# Designing a minibinder for response regulator Rcp1

How can one small protein cover a surface that mixes hydrophobic side chains, exposed backbone groups and charged residues? This site on response regulator Rcp1, from Geobacteraceae, poses that problem: nonpolar patches call for close packing, while polar groups need partners to replace the water they lose.

The target sequence is: MDTYAFSSDDQQIAQGKTILLVEDNSNDALMTQRAMKKSNILNKVIWLKDGAEALEYLFVNCLEKGEPFPQLILLDIHMPRVNGIEVLQKIRSDERTCWLPVVIFTSSTEERDLIDSYRLGVNSYISKPIDFSHFAPVVSTIGCYWLLINHGPPDAAGSVGRECN

The starting binder, 85 residues long, is: MSIRERARKALERFIERLRSYPPETIEKIEKMFGISVEEFKEKAEKLVEGEEAERALLILENYFRYGKNPALGLLSFLQLMKEAQ

Backbone model:
Amino acid sequence: MDTYAFSSDDQQIAQGKTILLVEDNSNDALMTQRAMKKSNILNKVIWLKDGAEALEYLFVNCLEKGEPFPQLILLDIHMPRVNGIEVLQKIRSDERTCWLPVVIFTSSTEERDLIDSYRLGVNSYISKPIDFSHFAPVVSTIGCYWLLINHGPPDAAGSVGRECN
Amino acid sequence: MSIRERARKALERFIERLRSYPPETIEKIEKMFGISVEEFKEKAEKLVEGEEAERALLILENYFRYGKNPALGLLSFLQLMKEAQ
Repeated sequence: MDTYAFSSDDQQIAQGKTILLVEDNSNDALMTQRAMKKSNILNKVIWLKDGAEALEYLFVNCLEKGEPFPQLILLDIHMPRVNGIEVLQKIRSDERTCWLPVVIFTSSTEERDLIDSYRLGVNSYISKPIDFSHFAPVVSTIGCYWLLINHGPPDAAGSVGRECN
Repeated sequence: MSIRERARKALERFIERLRSYPPETIEKIEKMFGISVEEFKEKAEKLVEGEEAERALLILENYFRYGKNPALGLLSFLQLMKEAQ
């Protein structure tokens, strides 16, 4: 098994679902979006440039105005004004958003950032590769996430996935 | 309980939850990640008994607390296994 196999059926199910990319570096955001397209991730990607925009999107556009929540949030740590740790804290502290799947996607290699992220409730932590053509961890995560939502037992998988304990 | 004991119990629950999915779904997951559930269990058990028990516990606790989607837990565990090598 040398290549990732994201079936066309799973890709169709995932198509039209939104991925939220919160990244202040435009080169990194562009490379990430290119890596996702190259890996056949055809989800709508909404790129937001900092944590303040992410909080406005989630708490105003989604919660107050009723726009659909993103199905996955890729969140950088180091951003101006509101950083990724602050965004994560806000998401996890509100029962209406605490279930959102959050992946920290950052250049940081500091063990403290990784530990702090998990202590604050991140679902996964991915260090950015210099070569985005090897974006396999994100592709696997997105593919598996959609698969489990659509094929798992309702009580085990949480068919809506909107619970916190 | 100690961190290792908590991590061991949390891992058992995670494996049980993973095995609750239909076999066809499990096979697709195994292909996506390149590891069987049995191989994952074997490696993860060694990890929770070692120096990475606290990190393993954090990964598992977040799975059980937020969203309960095993894909993100699998991703995090596989990354931890690679780093521990």

All structures and changes in binding described here come from computation, not from laboratory measurement. Each trial makes one or more swaps in the binder and is compared with the best design so far.

At the start, binder helix 4 lies against target Tyr118 and Arg119, and the following loop reaches the target's C-terminal tail. Binder helices 2 and 5 meet the target helix bearing Thr141, Cys144 and Leu148.

## Helix 4, helix 5 and the loop between them

Trial 1. What does Gly73Ser do in helix 5?

Prediction: The design ranks higher, and Ser73 is carried forward. Neither residue makes a lasting target contact, so the contacts do not explain the gain. Replacing flexible glycine may steady the helix.

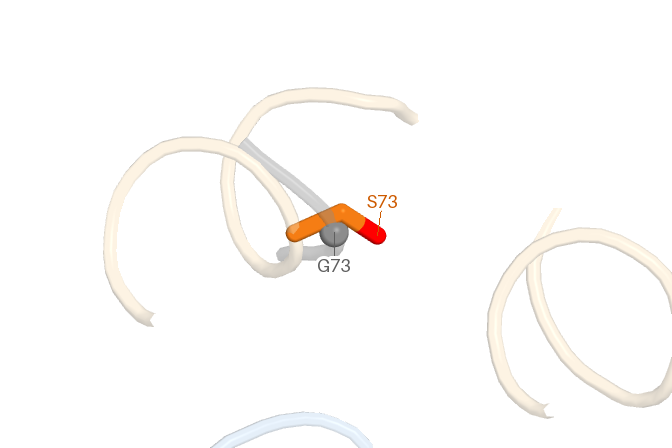
Gly73Ser, with the old side chain gray and the new one orange; target residues are blue in close-ups, but none is near enough to appear here. Each close-up shows one of several predicted models, with close polar atoms joined by dashes; the text counts only contacts that most of the models share.

Trial 2. How does the loop swap Tyr66His fare?

Prediction: It ranks far lower and is dropped. Tyrosine rests against target Arg92, Gly121 and Cys164, whereas histidine keeps only Gly121. The smaller, more polar ring probably cannot span this patch.

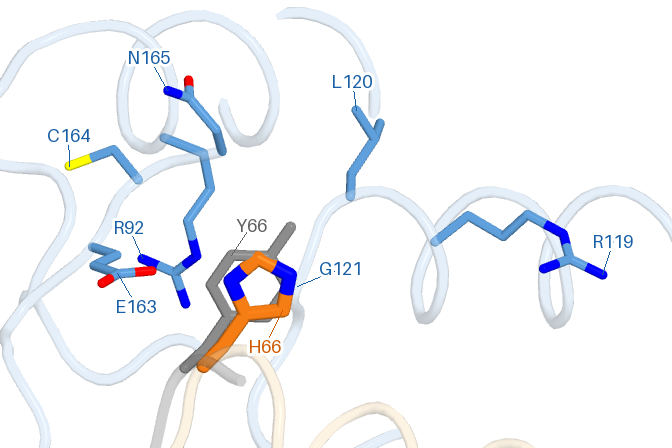
Tyr66His, with target Arg92, Gly121 and Cys164.

Trial 3. What follows from Leu58Phe + Asn62Arg + Gln79Asn, across helices 4 and 5?

Prediction: The combination ranks far lower and is discarded. Beforehand, binder Leu58 packs against target Tyr118, binder Asn62 hydrogen-bonds to the backbone of target Tyr118 and Val122, and binder Gln79 grazes the surface. The new design cannot be placed reliably on the target, and this trial cannot assign the loss to one swap.

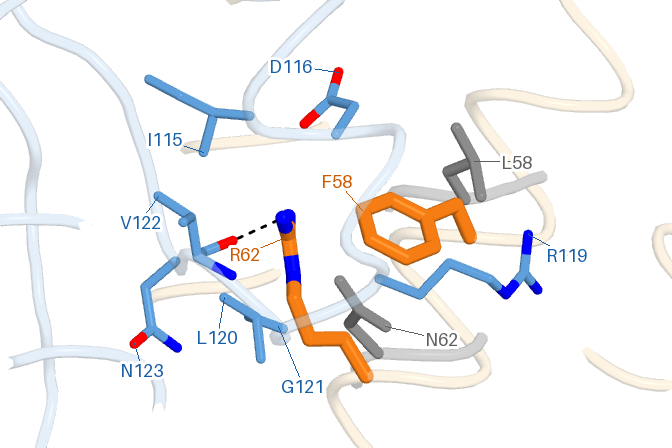
Leu58Phe and Asn62Arg, with target Ile115, Arg119, Gly121 and Val122.

Trial 4. What is the effect of Leu72Val in helix 5?

Prediction: Binding is predicted to weaken greatly, so leucine stays. It reaches the target's own Leu72, along with Val103, Asn123 and Tyr145, while valine meets target Asn123 and Thr141. The shorter side chain seems to leave a hydrophobic recess unfilled.

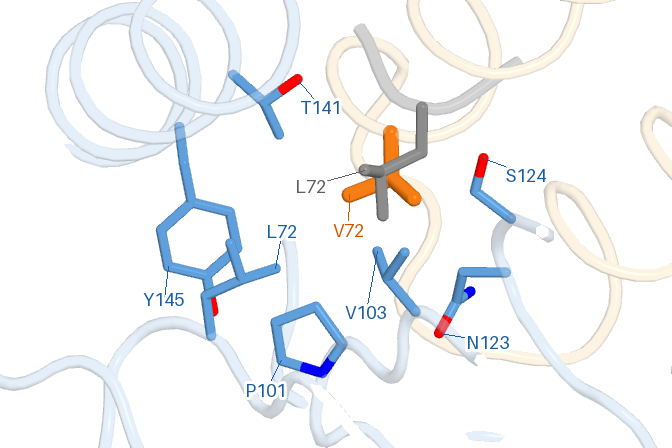
Binder Leu72Val, with target Leu72, Val103, Asn123, Thr141 and Tyr145.

## Helices 2 and 5

Trial 5. How does Glu24Asp in helix 2 compare?

Prediction: The ranking hardly moves, and the swap is not kept. Neither acid holds a steady contact with the target, which may be why length matters little here.

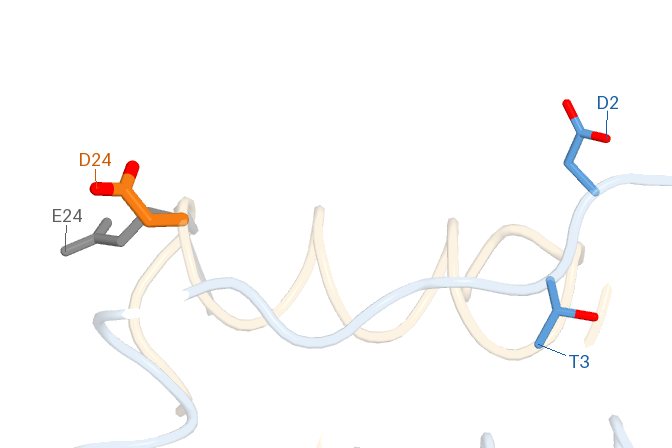
Glu24Asp, with target Asp2 and Thr3.

Trial 6. What does Gln79Asn in helix 5 do alone?

Prediction: It ranks about the same, and glutamine stays. Glutamine brushes target Ser124, Tyr125 and Ile126, and asparagine still brushes the last two. The loss in trial 3 therefore probably involves one or both helix 4 swaps.

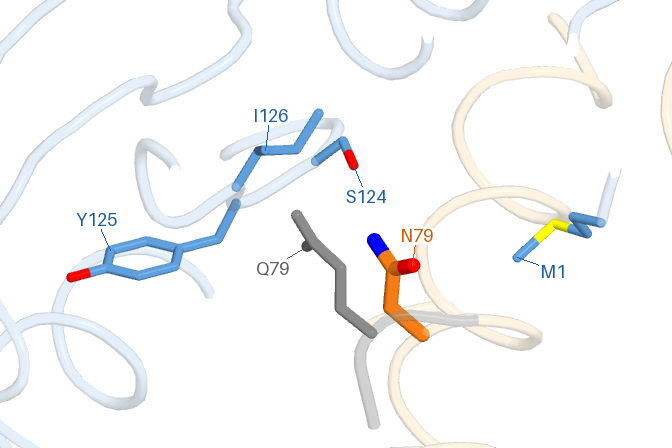
Gln79Asn, with target Ser124, Tyr125 and Ile126.

Trial 7. What happens when Glu24Gln removes a charge from helix 2?

Prediction: Predicted binding is essentially unchanged, and glutamate remains. Glutamine finds no lasting target partner either, suggesting that this charge contributes little.

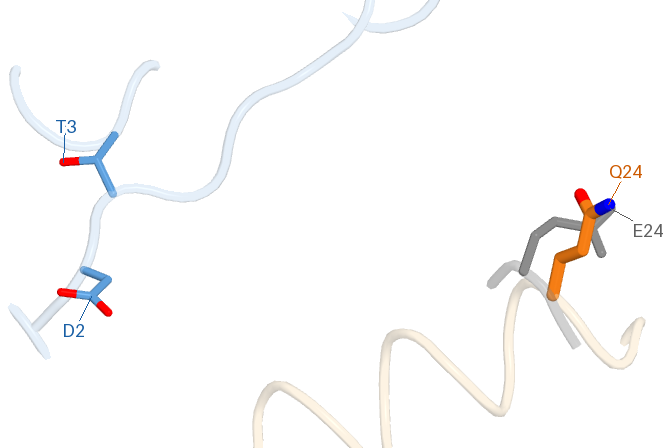
Glu24Gln, with target Asp2 and Thr3.

Trial 8. Where does Leu75Ile in helix 5 rank?

Prediction: It ranks higher and joins Ser73 in the best design so far. Leucine touches target Ile126, Pro137 and Thr141, and isoleucine only Thr141. Elsewhere, binder Tyr21 gains target Gly152 and Pro153, and binder Met32 gains target Ser140, though binder Phe33 loses target Thr141. The interface may settle better, but the same Tyr21 contacts also appear in trials that bring no gain.

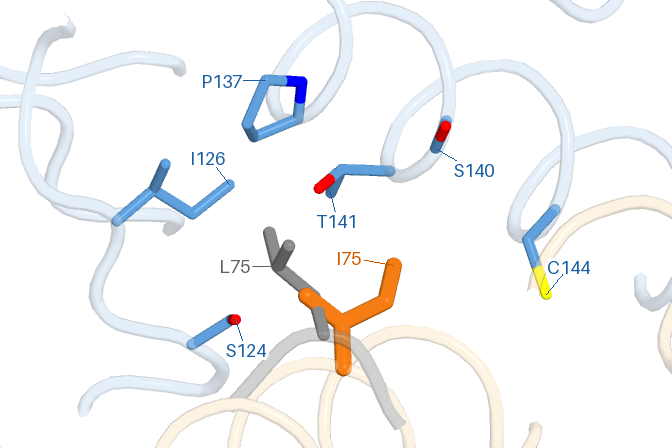
Leu75Ile, with target Ile126, Pro137 and Thr141.

## Around the connecting loop, and out to helix 1

Trial 9. What comes of Phe64Asn near the end of helix 4?

Prediction: The design ranks far lower, and phenylalanine is retained. The backbone hydrogen bond from this position to target Asn165 disappears, as do the contacts of binder Tyr66 with target Cys164 and binder Asn69 with the backbone of target Tyr145. The ring itself does no packing against the target, so it may support the binder's local shape.

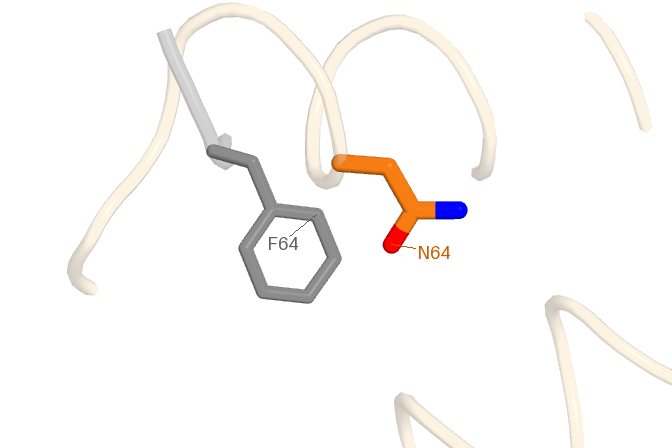
Phe64Asn, with no target residue near enough to be drawn.

Trial 10. How does the loop respond to Tyr66Glu?

Prediction: The swap is predicted to weaken binding sharply and is rejected. Tyrosine's packing with target Arg92, Gly121 and Cys164 gives way to a complex with no dependable arrangement. An acid might seem a good partner for arginine, but charge apparently cannot replace the broad ring.

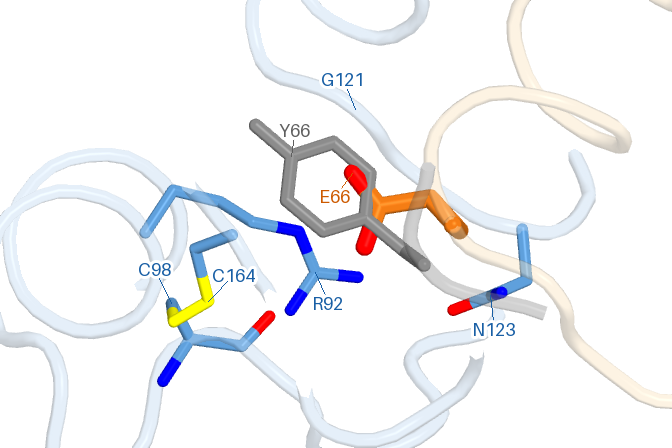
Tyr66Glu, with target Arg92, Cys98, Gly121 and Cys164.

Trial 11. What does the isomer swap Leu72Ile do in helix 5?

Prediction: It ranks far lower and is set aside. Isoleucine still touches target Val103 and Asn123, but loses target Tyr145, and a backbone hydrogen bond to target Ser124 becomes simple packing. Valine and isoleucine both branch next to the backbone, so shape probably matters here as well as size.

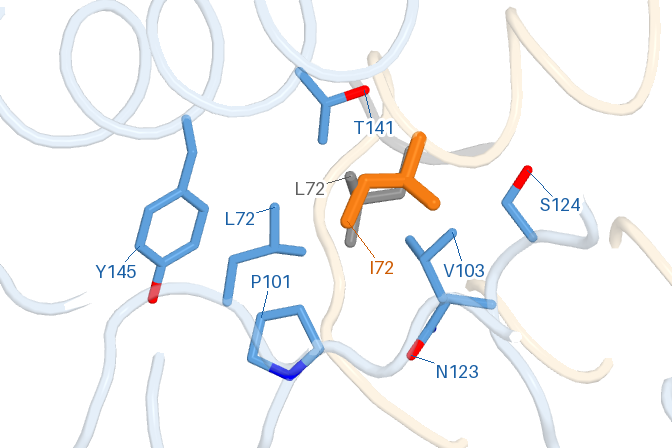
Binder Leu72Ile, with target Val103, Asn123, Ser124 and Tyr145.

Trial 12. What is the result of Arg17Val in helix 1?

Prediction: The design ranks lower, so arginine stays. It only skims target Asp155, and valine has no steady contact. Other binder residues also lose contacts with target Ser124, Leu147 and Leu148. A lost charge attraction or valine's poorer fit to a helix could contribute.

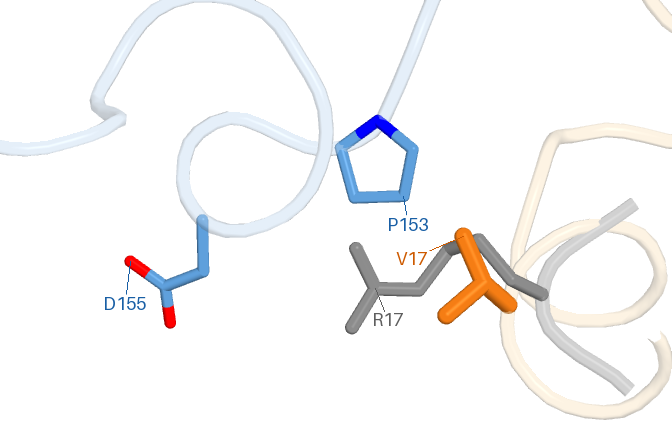
Arg17Val, with target Pro153 and Asp155.

Trial 13. How do the aromatic exchanges Tyr21Phe + Phe64Tyr + Tyr66Phe fare?

Prediction: Together they rank lower and are not adopted. In the binder's loops, Phe21 keeps target Leu148, Gly152 and Pro153 but loses His151, while Phe66 keeps tyrosine's partners. Binder Tyr64 retains the backbone bond to target Asn165 and adds packing there. Hydroxyl placement seems to matter, though no single swap can be blamed.

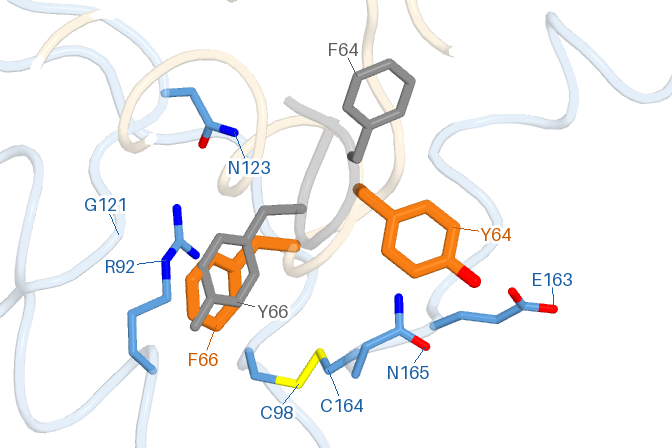
Phe64Tyr and Tyr66Phe, with target Arg92, Gly121, Cys164 and Asn165.

## Helix 4 and the patch around target Cys144

Trial 14. What does Met32Val + Glu54Trp + Tyr66Asp do across helix 2, helix 4 and the loop?

Prediction: It ranks far lower and is discarded. The binder shifts on the target. Its residue 32 keeps target Cys144 but loses Tyr4 and Ser140, and its residue 54 trades a salt bridge with target Arg119 for packing against Glu111 and Ile115. Binder Asp66 gives up the ring's contacts and merely grazes target Asn123. Any of these changes could contribute.

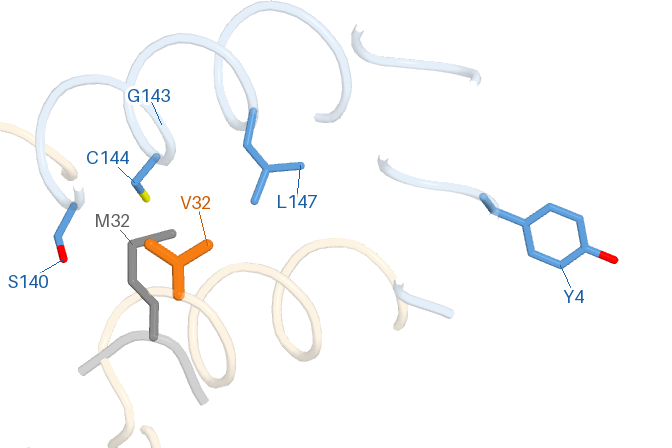
Met32Val, with target Tyr4, Ser140 and Cys144.

Trial 15. What happens with Glu54Val in helix 4?

Prediction: Much weaker binding is predicted, and glutamate is kept. Its salt bridge with target Arg119 is reduced to a glancing touch. Short, neutral valine presumably cannot make up for that charge pairing.

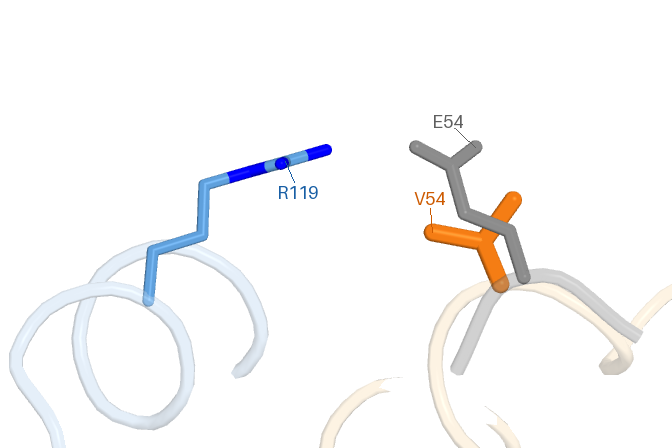
Glu54Val, with target Arg119.

Trial 16. How does Asn62Gln in helix 4 compare?

Prediction: It ranks far lower and is dropped. Asparagine lies against target Gly121 and bonds to the backbone of target Tyr118 and Val122, whereas the glutamine design has no reliable placement. Backbone partners can move little, so an extra methylene probably puts the amide out of position.

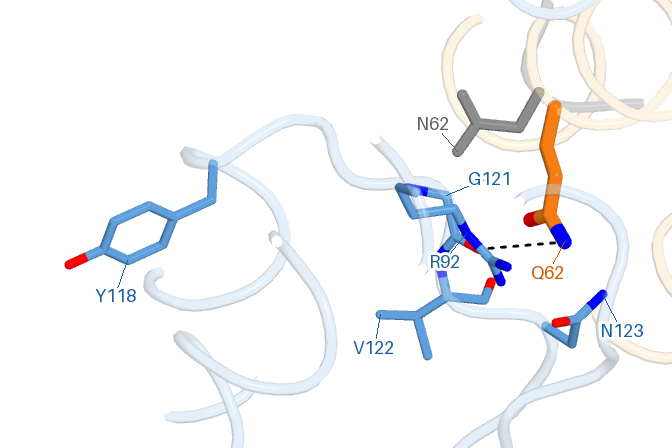
Asn62Gln, with target Tyr118, Gly121 and Val122.

Trial 17. What follows from Met32Phe + Pro70Ile + Ala71Pro, across helices 2 and 5?

Prediction: The set is predicted to strengthen binding, and all three swaps are carried forward. Binder Phe32 exchanges target Tyr4 for Phe6 while keeping Ser140 and Cys144. Binder Ile70 meets target Leu148, as proline does, and binder Pro71 adds target Thr141 and Leu148 to alanine's Cys144 and Tyr145. Farther off, binder Arg55 gains a salt bridge with target Glu111. Fuller nonpolar packing may explain the gain, but no swap is tested alone.

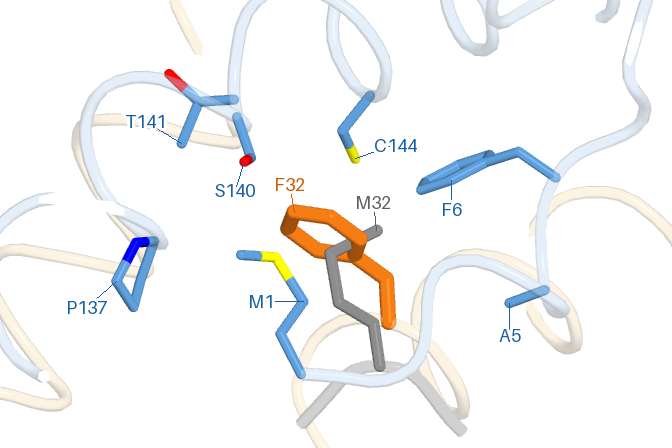
Met32Phe, with target Phe6, Ser140 and Cys144.

Trial 18. What is the effect of Phe64Ala in helix 4?

Prediction: The design ranks far lower, and phenylalanine stays. Phenylalanine now only brushes target Asn165, while alanine makes a backbone hydrogen bond to it, so this contact does not explain the loss. Binder contacts with target Ile115 and Tyr118 are lost elsewhere. As in trial 9, the ring may be supporting the binder's own structure.

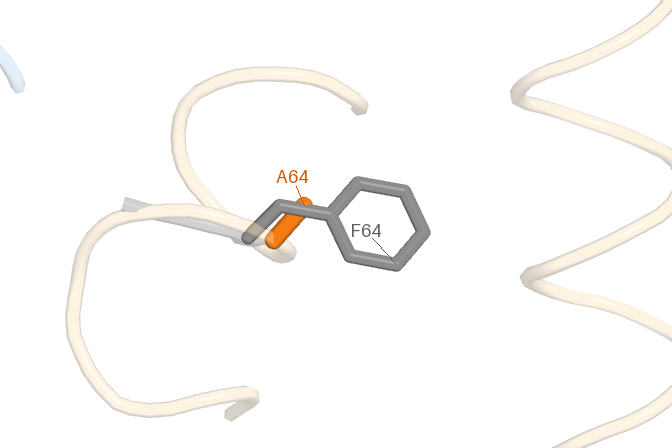
Phe64Ala, with no target residue close enough to be shown.

## The whole interface

The best design overall comes from trial 17. It carries Met32Phe + Pro70Ile + Ala71Pro + Gly73Ser + Leu75Ile, ranks far higher than the start and has a confidently predicted interface.

Its sequence is: MSIRERARKALERFIERLRSYPPETIEKIEKFFGISVEEFKEKAEKLVEGEEAERALLILENYFRYGKNIPLSLISFLQLMKEAQ

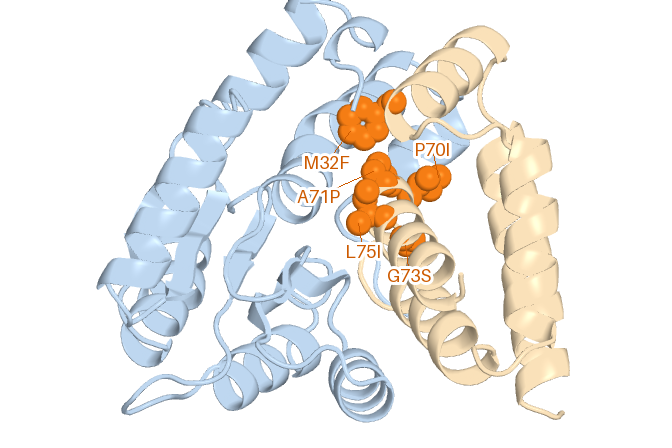
The final complex, with the target pale blue, the binder pale orange and the side chains that differ from the start as orange spheres.

On binder helix 4, the predictions favor well-matched polar groups: glutamate at 54 to pair with target Arg119, and the short amide of asparagine at 62 for the backbone of target Tyr118 and Val122. They also favor tyrosine at binder position 66, against target Arg92 and Gly121, and phenylalanine at 64, although that ring has little direct contact.

For nonpolar packing, they favor leucine at binder position 72, reaching toward target Val103, and isoleucine at 75, beside target Thr141. Binder Phe32, Ile70 and Pro71 are favored as a group around target Cys144 and Leu148. Serine is preferred to glycine at binder position 73 and arginine to valine at 17, while position 24 tolerates both conservative swaps tried.

The predictions argue against branching next to the backbone at binder position 72, longer side chains at 62, small ones at 64, smaller or acidic ones at 66, and loss of the acid at 54. Even a swap between close chemical relatives can be costly in predicted binding where the fit is tight.